The target was a CsgH-like domain-containing protein from Devosiaceae.

Target sequence: MNCDIVKVETPSSIELVGKVSSSEPAEGSYHFVIEKQGPSGRSDITQSGDFLIGAGDGEEEVGRVTLDMDPSAFYVAHLVIEWNGGEIDCRYDSRN

Starting nanobody, numbered sequentially along the chain: EVQLVESGGGLVQAGGSLRLSCVASGIIIDITRLAWYRQPPGNERDWVATIVLSLEKYADSVKGRFTVSRDNAKNTLYLQMNSLEPEDTATYYCWDSTNDIWGQGTLVTVSS

A model of the two together, with the target as the first chain:
């Protein structure tokens, strides 16, 4: 079981896309938590749900969030994947 | 080097309260997925609570009684424990799941 958070950039926006992958059939739950931190304080978005990966599948998208670009702020995100075989966490940080 | 140091354990009467602290170095607590676990005498470690950004999760046995929080300026994770019961007697640990780092633990004893 693997997870990833991918940045998809356009001239006017950035999206964060949560992905989960497995070489074996799997099902579980996800929590995709994104937090904007800046001078005006912090705000967050949480997406959660279930996922199912069939045999031989590559990646499944489990969440997608559009960010407004604010040069005075930064974004941190976590994608937490839970299944009967365990738990994994992927992190994204806009400053890196 | 990542280090986690728990403190605040002690002896408390049933129905009382304690606040545990976990001071971190080598990580930024604000952006790290952190958890509290406890190990009752003679038993395995049991999950208590997890905090990651705005997400907080609690074991059923502690819901409504325990609260996790952070002080980002002190890089410190807290566990506020209220309405303590003898069954809460354990060594309490904080855990950084990203780096797989445990603190050394702090003992909480709840007397009846």
């Amino acid at each position: 079981m693997n997870c990833d958070i991918v940045k998809v950039e356009t001239p006017s926006s950035i999206e964060l896309v949560g992905k989960v992958s497995s070489s074996e059939p799997a099902e579980g739950s996800y929590h995709f938590v994104i937090e904007k931190q800046g001078p005006s304080g912090r705000s967050d978005i949480t997406q959660s749900g279930d996922f199912l990966i069939g045999a031989g599948d590559g990646e499944e998208e489990v969440g997608r969030v559009t960010l407004d670009m604010d040069p005075s702020a930064f974004y941190v995100a976590h994608l937490v994947i839970e299944w009967n075989g365990g738990e994994i966490d992927c992190r994204y940080d806009s400053r890196n | 080097e990542v280090q986690l140091v728990e403190s605040g354990g002690g002896l408390v009467q049933a129905g009382g309260s304690l606040r545990l602290s976990c001071v971190a170095s080598g990580i930024i607590i604000d952006i790290t997925r952190l958890a509290w676990y406890r190990q009752p005498p003679g038993n395995e470690r049991d999950w208590v609570a997890t905090i990651v950004l705005s997400l907080e999760k609690y074991a059923d046995s502690v819901k409504g009684r325990f609260t996790v929080s952070r002080d980002n300026a002190k890089n410190t994770l807290y566990l506020q424990m209220n309405s303590l019961e003898p069954e809460d007697t354990a060594t309490y640990y904080c855990w950084d799941s990203t780096n797989d780092i445990w603190g050394q633990g702090t003992l909480v004893t709840v007397s009846s």

All structures here were predicted, and every binding outcome was computed from them rather than measured.

## Variant 1: L53→W

Introducing L53→W was predicted to lower binding sharply. The binder's L53, in CDR2, lay against target strand residues V33, E35, V76, A77 and H78. Tryptophan yielded no reliable model of the complex, perhaps because its double ring was too large for this patch. The starting design remained the incumbent.

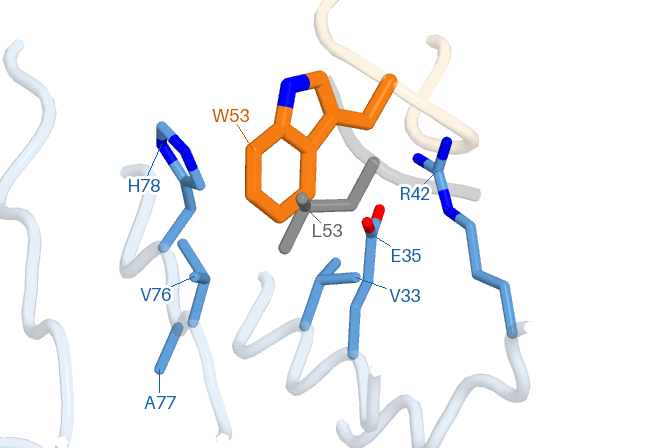
L53→W near target V33, E35, V76 and H78, with the old side chain gray, the new one orange and target residues blue. Throughout, dashed lines are the polar contacts of just the one model drawn; the text counts only contacts that most of the models share.

## Variant 2: K57→L

With K57→L in place, predicted binding was weaker than for the incumbent. This CDR2 lysine had formed a salt bridge with target E82, which uncharged leucine could not replace. That loss may have mattered, although the variant's placement was too uncertain to tell.

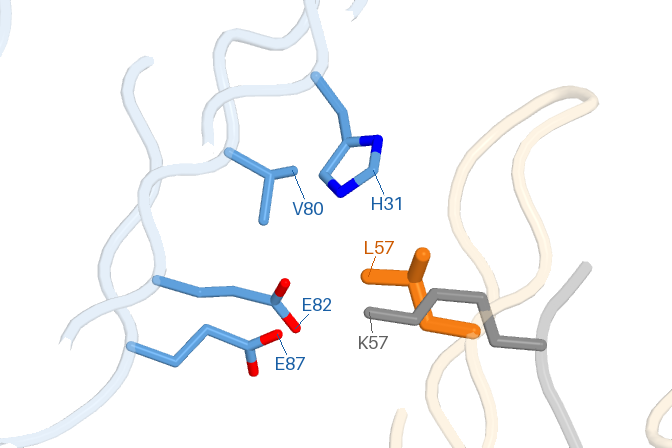
K57→L with target H31, V80, E82 and E87.

## Variant 3: D30→I

The prediction marked D30→I as probably a far worse binder. In CDR1, D30 made a salt bridge with target R42 and a hydrogen bond to Q37, despite sitting near the like-charged E35. Isoleucine could make neither bond, a plausible reason why no dependable binding mode emerged.

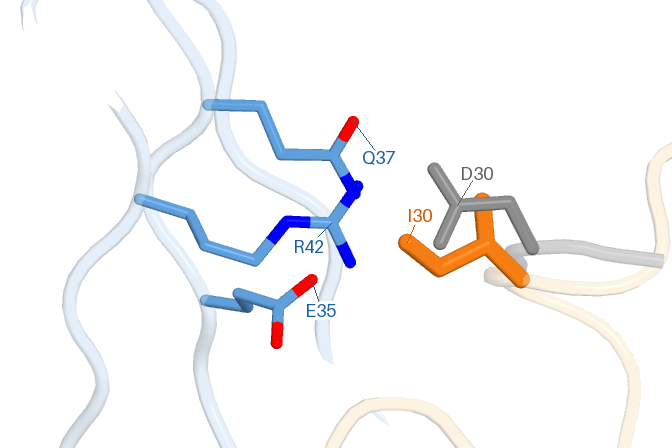
D30→I, overlaid on the incumbent's pose, with target E35, Q37 and R42.

## Variant 4: L55→N

Introducing L55→N greatly reduced predicted binding. The CDR2 leucine had rested on target H31 and V33, while the asparagine variant could not be placed with confidence. A polar amide was probably a poor substitute for hydrocarbon against the valine.

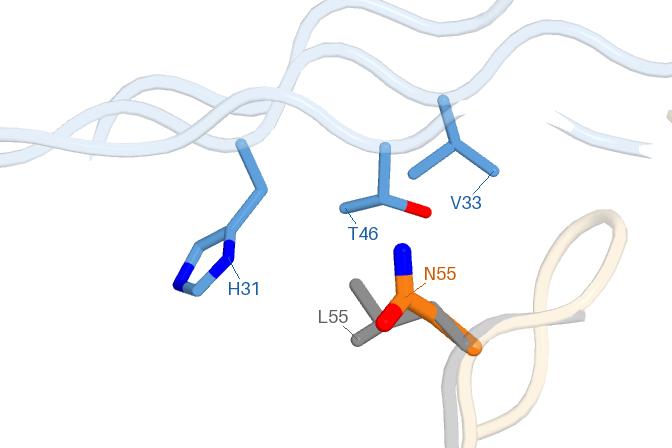
L55→N, overlaid on the incumbent's pose, with target H31, V33 and T46.

## Variant 5: V52→T

With V52→T, modelled binding fell far below the incumbent's. V52, also in CDR2, packed against target H78. Threonine kept the shape but swapped a methyl for a hydroxyl, and the docking became unreliable, suggesting that this spot needed a nonpolar side chain.

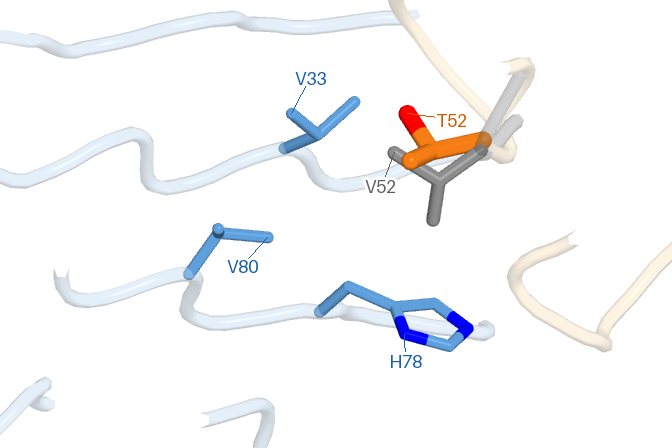
V52→T, overlaid on the incumbent's pose, with target V33, H78 and V80.

## Variant 6: L55→F

L55→F probably made a much poorer binder, according to the prediction. Phenylalanine preserved the hydrophobic character that leucine had offered target H31 and V33, yet gave no trustworthy complex. Taken with the asparagine result, this implied that size and shape mattered here as well as polarity.

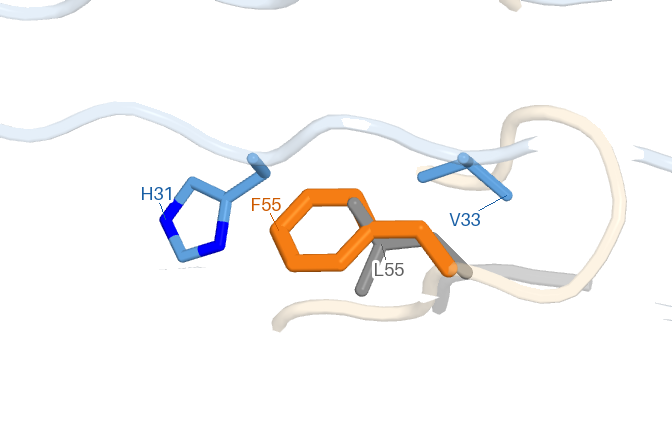
L55→F beside target H31 and V33.

## Variant 7: L53→F

Introducing L53→F was predicted to raise binding substantially. The ring kept leucine's contacts with target V33, E35, V76 and H78, gave up A77 and added I34. Elsewhere, binder R33 gained packing against target H78, and CDR3 engaged: W95 settled against target E87 and S97 hydrogen-bonded to D89.

In exchange, binder D30 lost its hydrogen bond to target Q37, while binder S54 and L55 stopped packing against target D44 and H31, respectively. A single flat ring seemed to fit where tryptophan had not, reseating the nanobody favorably. This variant became the incumbent.

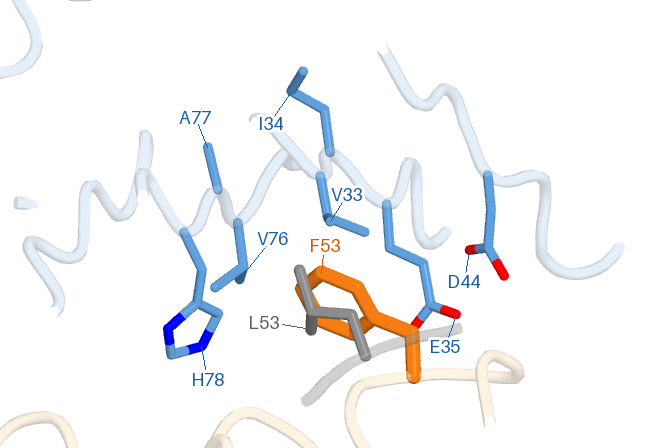
L53→F among target V33, I34, E35, V76 and H78.

## Variant 8: S97→G

With S97→G in place, computed binding was much weaker than for the new incumbent. The CDR3 serine had both touched and hydrogen-bonded to target D89. Glycine removed the hydroxyl and may also have loosened the loop, and the model found no convincing arrangement.

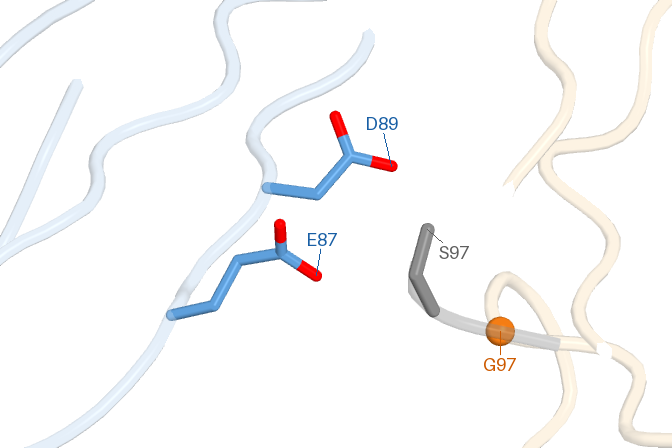
S97→G near target E87 and D89.

## Variant 9: T32→S

The model rated T32→S a far worse binder. In CDR1, threonine only grazed target H78 and R91, and serine grazed just H78. More widely, binder R33 and W95 lost their packing against target H78 and E87, respectively.

Binder L55, K57 and T98 picked up target H31, E82 and R91, in that order, and binder D30 moved clear of target E35, but these changes evidently did not compensate. The threonine methyl may have helped position neighboring R33.

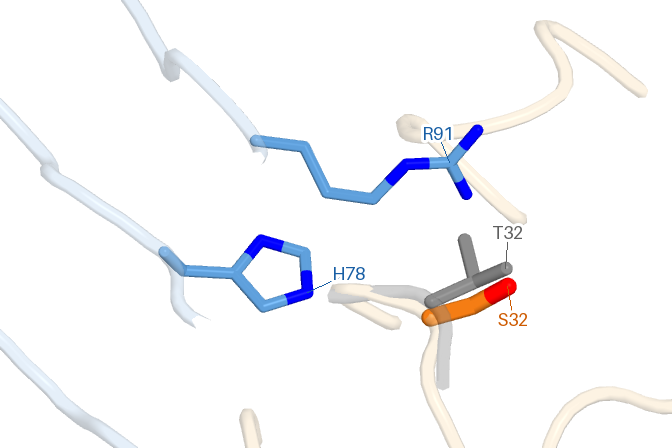
T32→S with target H78 and R91.

## Variant 10: V52→N

Introducing V52→N was expected to weaken binding severely. Valine had leaned on target H78, whereas asparagine left the binding mode unresolved. Like threonine, it put a polar group where a nonpolar contact appeared to be needed.

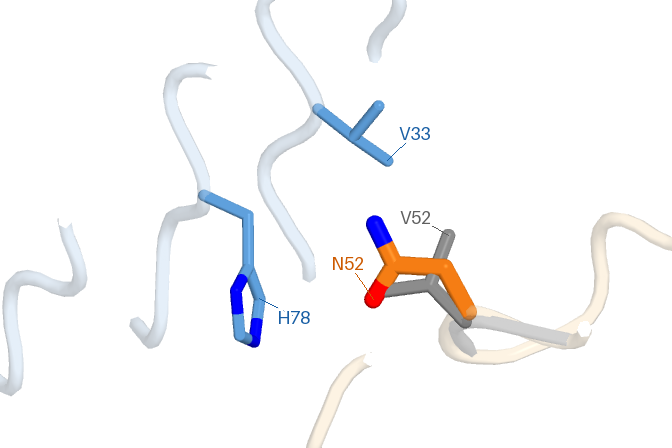
V52→N, overlaid on the incumbent's pose, with target V33 and H78.

## Variant 11: E56→I

With E56→I, predicted binding was stronger than for the incumbent. Neither side chain at this CDR2 position touched the target consistently, so direct contacts did not explain the gain. The only contact change was that binder D30 no longer sat close to the like-charged target E35. The edit was carried forward alongside F53.

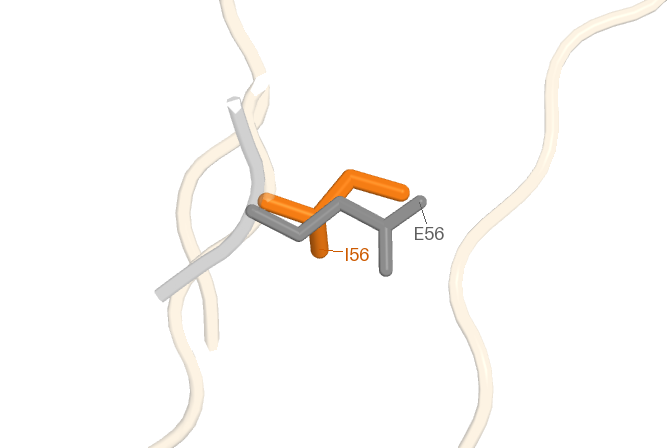
E56→I, with no target residue close enough to be drawn.

## Variant 12: T98→D

T98→D came out of the prediction as probably a much worse binder. In the incumbent's CDR3, T98 hydrogen-bonded to target D89 through both backbone and side chain. Aspartate would have set one carboxylate against another, and that repulsion may explain why no credible complex was obtained.

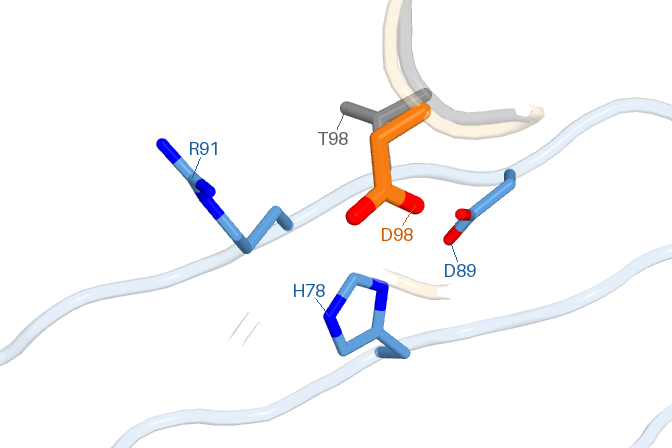
T98→D, overlaid on the incumbent's pose, with target H78, D89 and R91.

## Variant 13: D30→G

Introducing D30→G lowered modelled binding by a wide margin. The salt bridge to target R42 disappeared, and glycine made no lasting contact. Binder S54 gained a backbone hydrogen bond to target D44, while binder S97 stopped packing against target D89. Together with the isoleucine result, this pointed to the charge pair as an anchor.

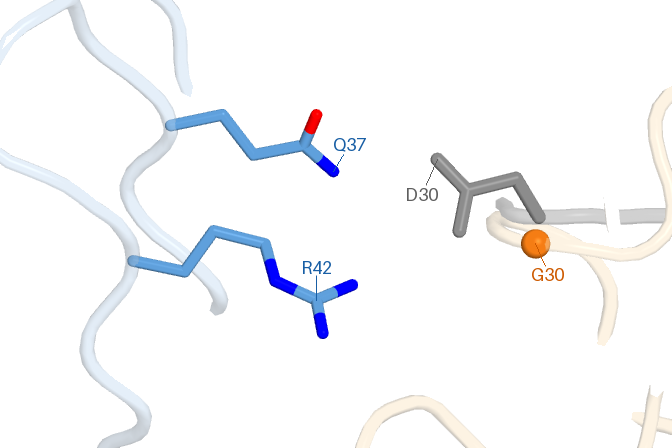
D30→G near target Q37 and R42.

## Variant 14: I31→V

With I31→V in place, predicted binding was about the same as for the incumbent. Valine at this CDR1 position kept the packing against target V76 and the backbone hydrogen bond to H78, and binder D30 regained its bond to target Q37. Isoleucine's extra carbon seemed dispensable, but the edit brought no clear gain and was not kept.

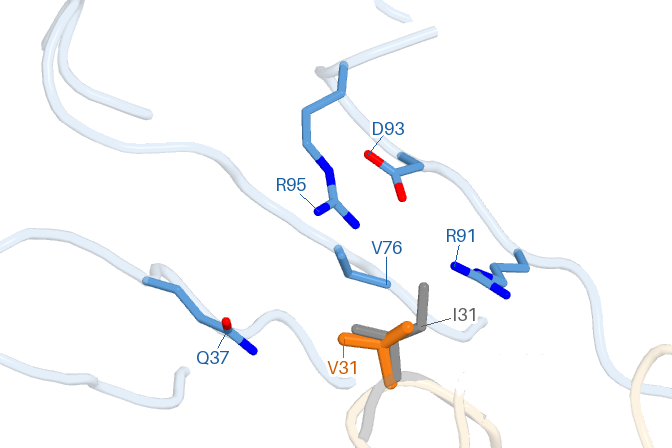
I31→V with target Q37, V76 and R91.

## Variant 15: F53→L

The prediction made F53→L, a return to the starting residue, a far worse binder. Leucine traded target I34 for A77, and binder S54 and L55 recovered their old packing, but binder D30 again approached target E35. The contacts that had arrived with phenylalanine at binder R33, W95 and S97 were lost. The ring thus appeared to support the wider interface even with I56 present.

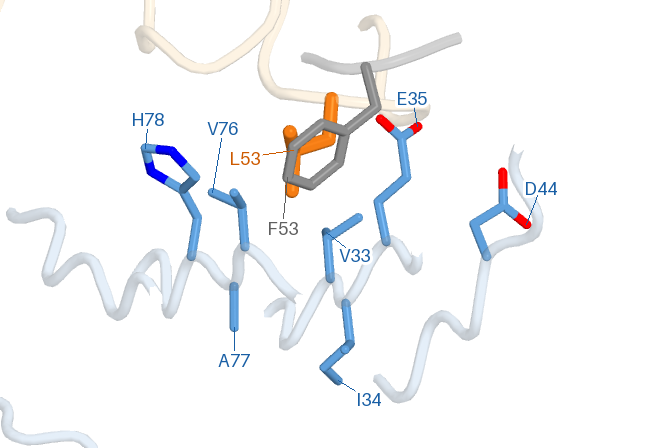
F53→L among target V33, I34, E35, V76 and A77.

## Variant 16: S97→Y

Introducing S97→Y was predicted to cut binding steeply. Serine had hydrogen-bonded to target D89, whereas tyrosine only brushed E87 and D89. Binder T98 lost its backbone bond to target D89, and binder R33 and W95 lost packing against target H78 and E87.

Binder R33 gained a salt bridge to target D89, but binder D30 drew near the like-charged target E35. With the glycine result, this suggested that the position needed a hydroxyl held close to the backbone.

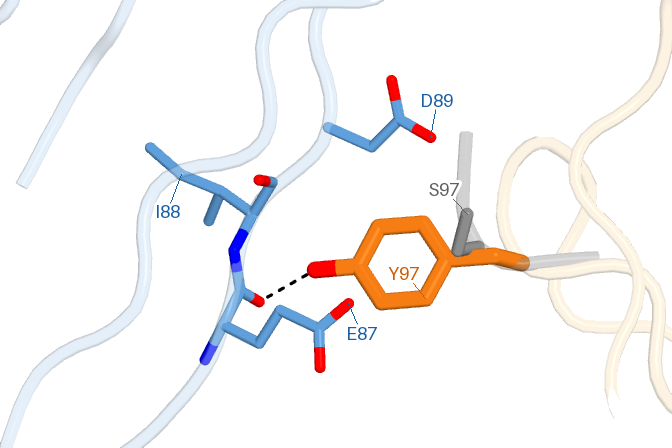
S97→Y beside target E87, I88 and D89.

## Variant 17: S54→R

With S54→R, computed binding roughly matched the incumbent's. The CDR2 serine had hydrogen-bonded to target D44. Arginine instead lay against target R42, where the added packing may have offset the lost bond and the like charges. The edit was not adopted.

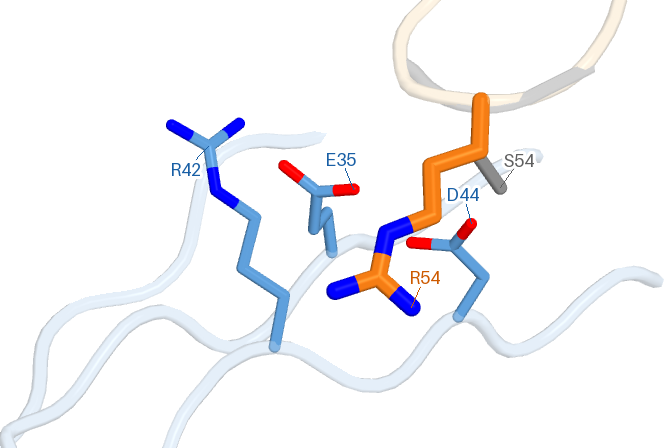
S54→R with target E35, R42 and D44.

## Final design and target preferences

The best design overall was variant 11, carrying L53→F + E56→I. It had a confidently modelled interface and was predicted to bind far better than the start.

Final sequence: EVQLVESGGGLVQAGGSLRLSCVASGIIIDITRLAWYRQPPGNERDWVATIVFSLIKYADSVKGRFTVSRDNAKNTLYLQMNSLEPEDTATYYCWDSTNDIWGQGTLVTVSS

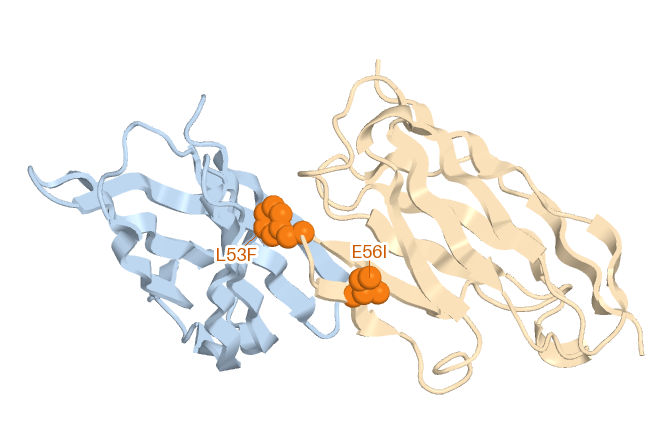
The final complex, with the target pale blue, the binder pale orange and side chains that differ from the start as orange spheres.

The predictions favored nonpolar packing on the target's strands around V33, V76 and H78. Binder position 53 did best with phenylalanine, ahead of both leucine and tryptophan. Valine was preferred to polar residues at 52, leucine to asparagine or phenylalanine at 55, and either isoleucine or valine served at 31.

Around that core, the models favored an acid at binder position 30 for target R42, and small hydroxyl side chains at 97 and 98 for target D89. Binder R33 and W95 both engaged target E87, though neither was varied. Threonine at binder position 32 and isoleucine at 56 were preferred despite little or no direct contact, while 54 tolerated arginine. Leucine at 57 was disfavored in the starting design, although the lysine's salt bridge was absent from the final interface.

The edits to avoid, on these predictions, were those that put polar groups or oversized rings into the CDR2 packing, removed the partner of target R42, or brought glycine, bulk or negative charge up to target D89.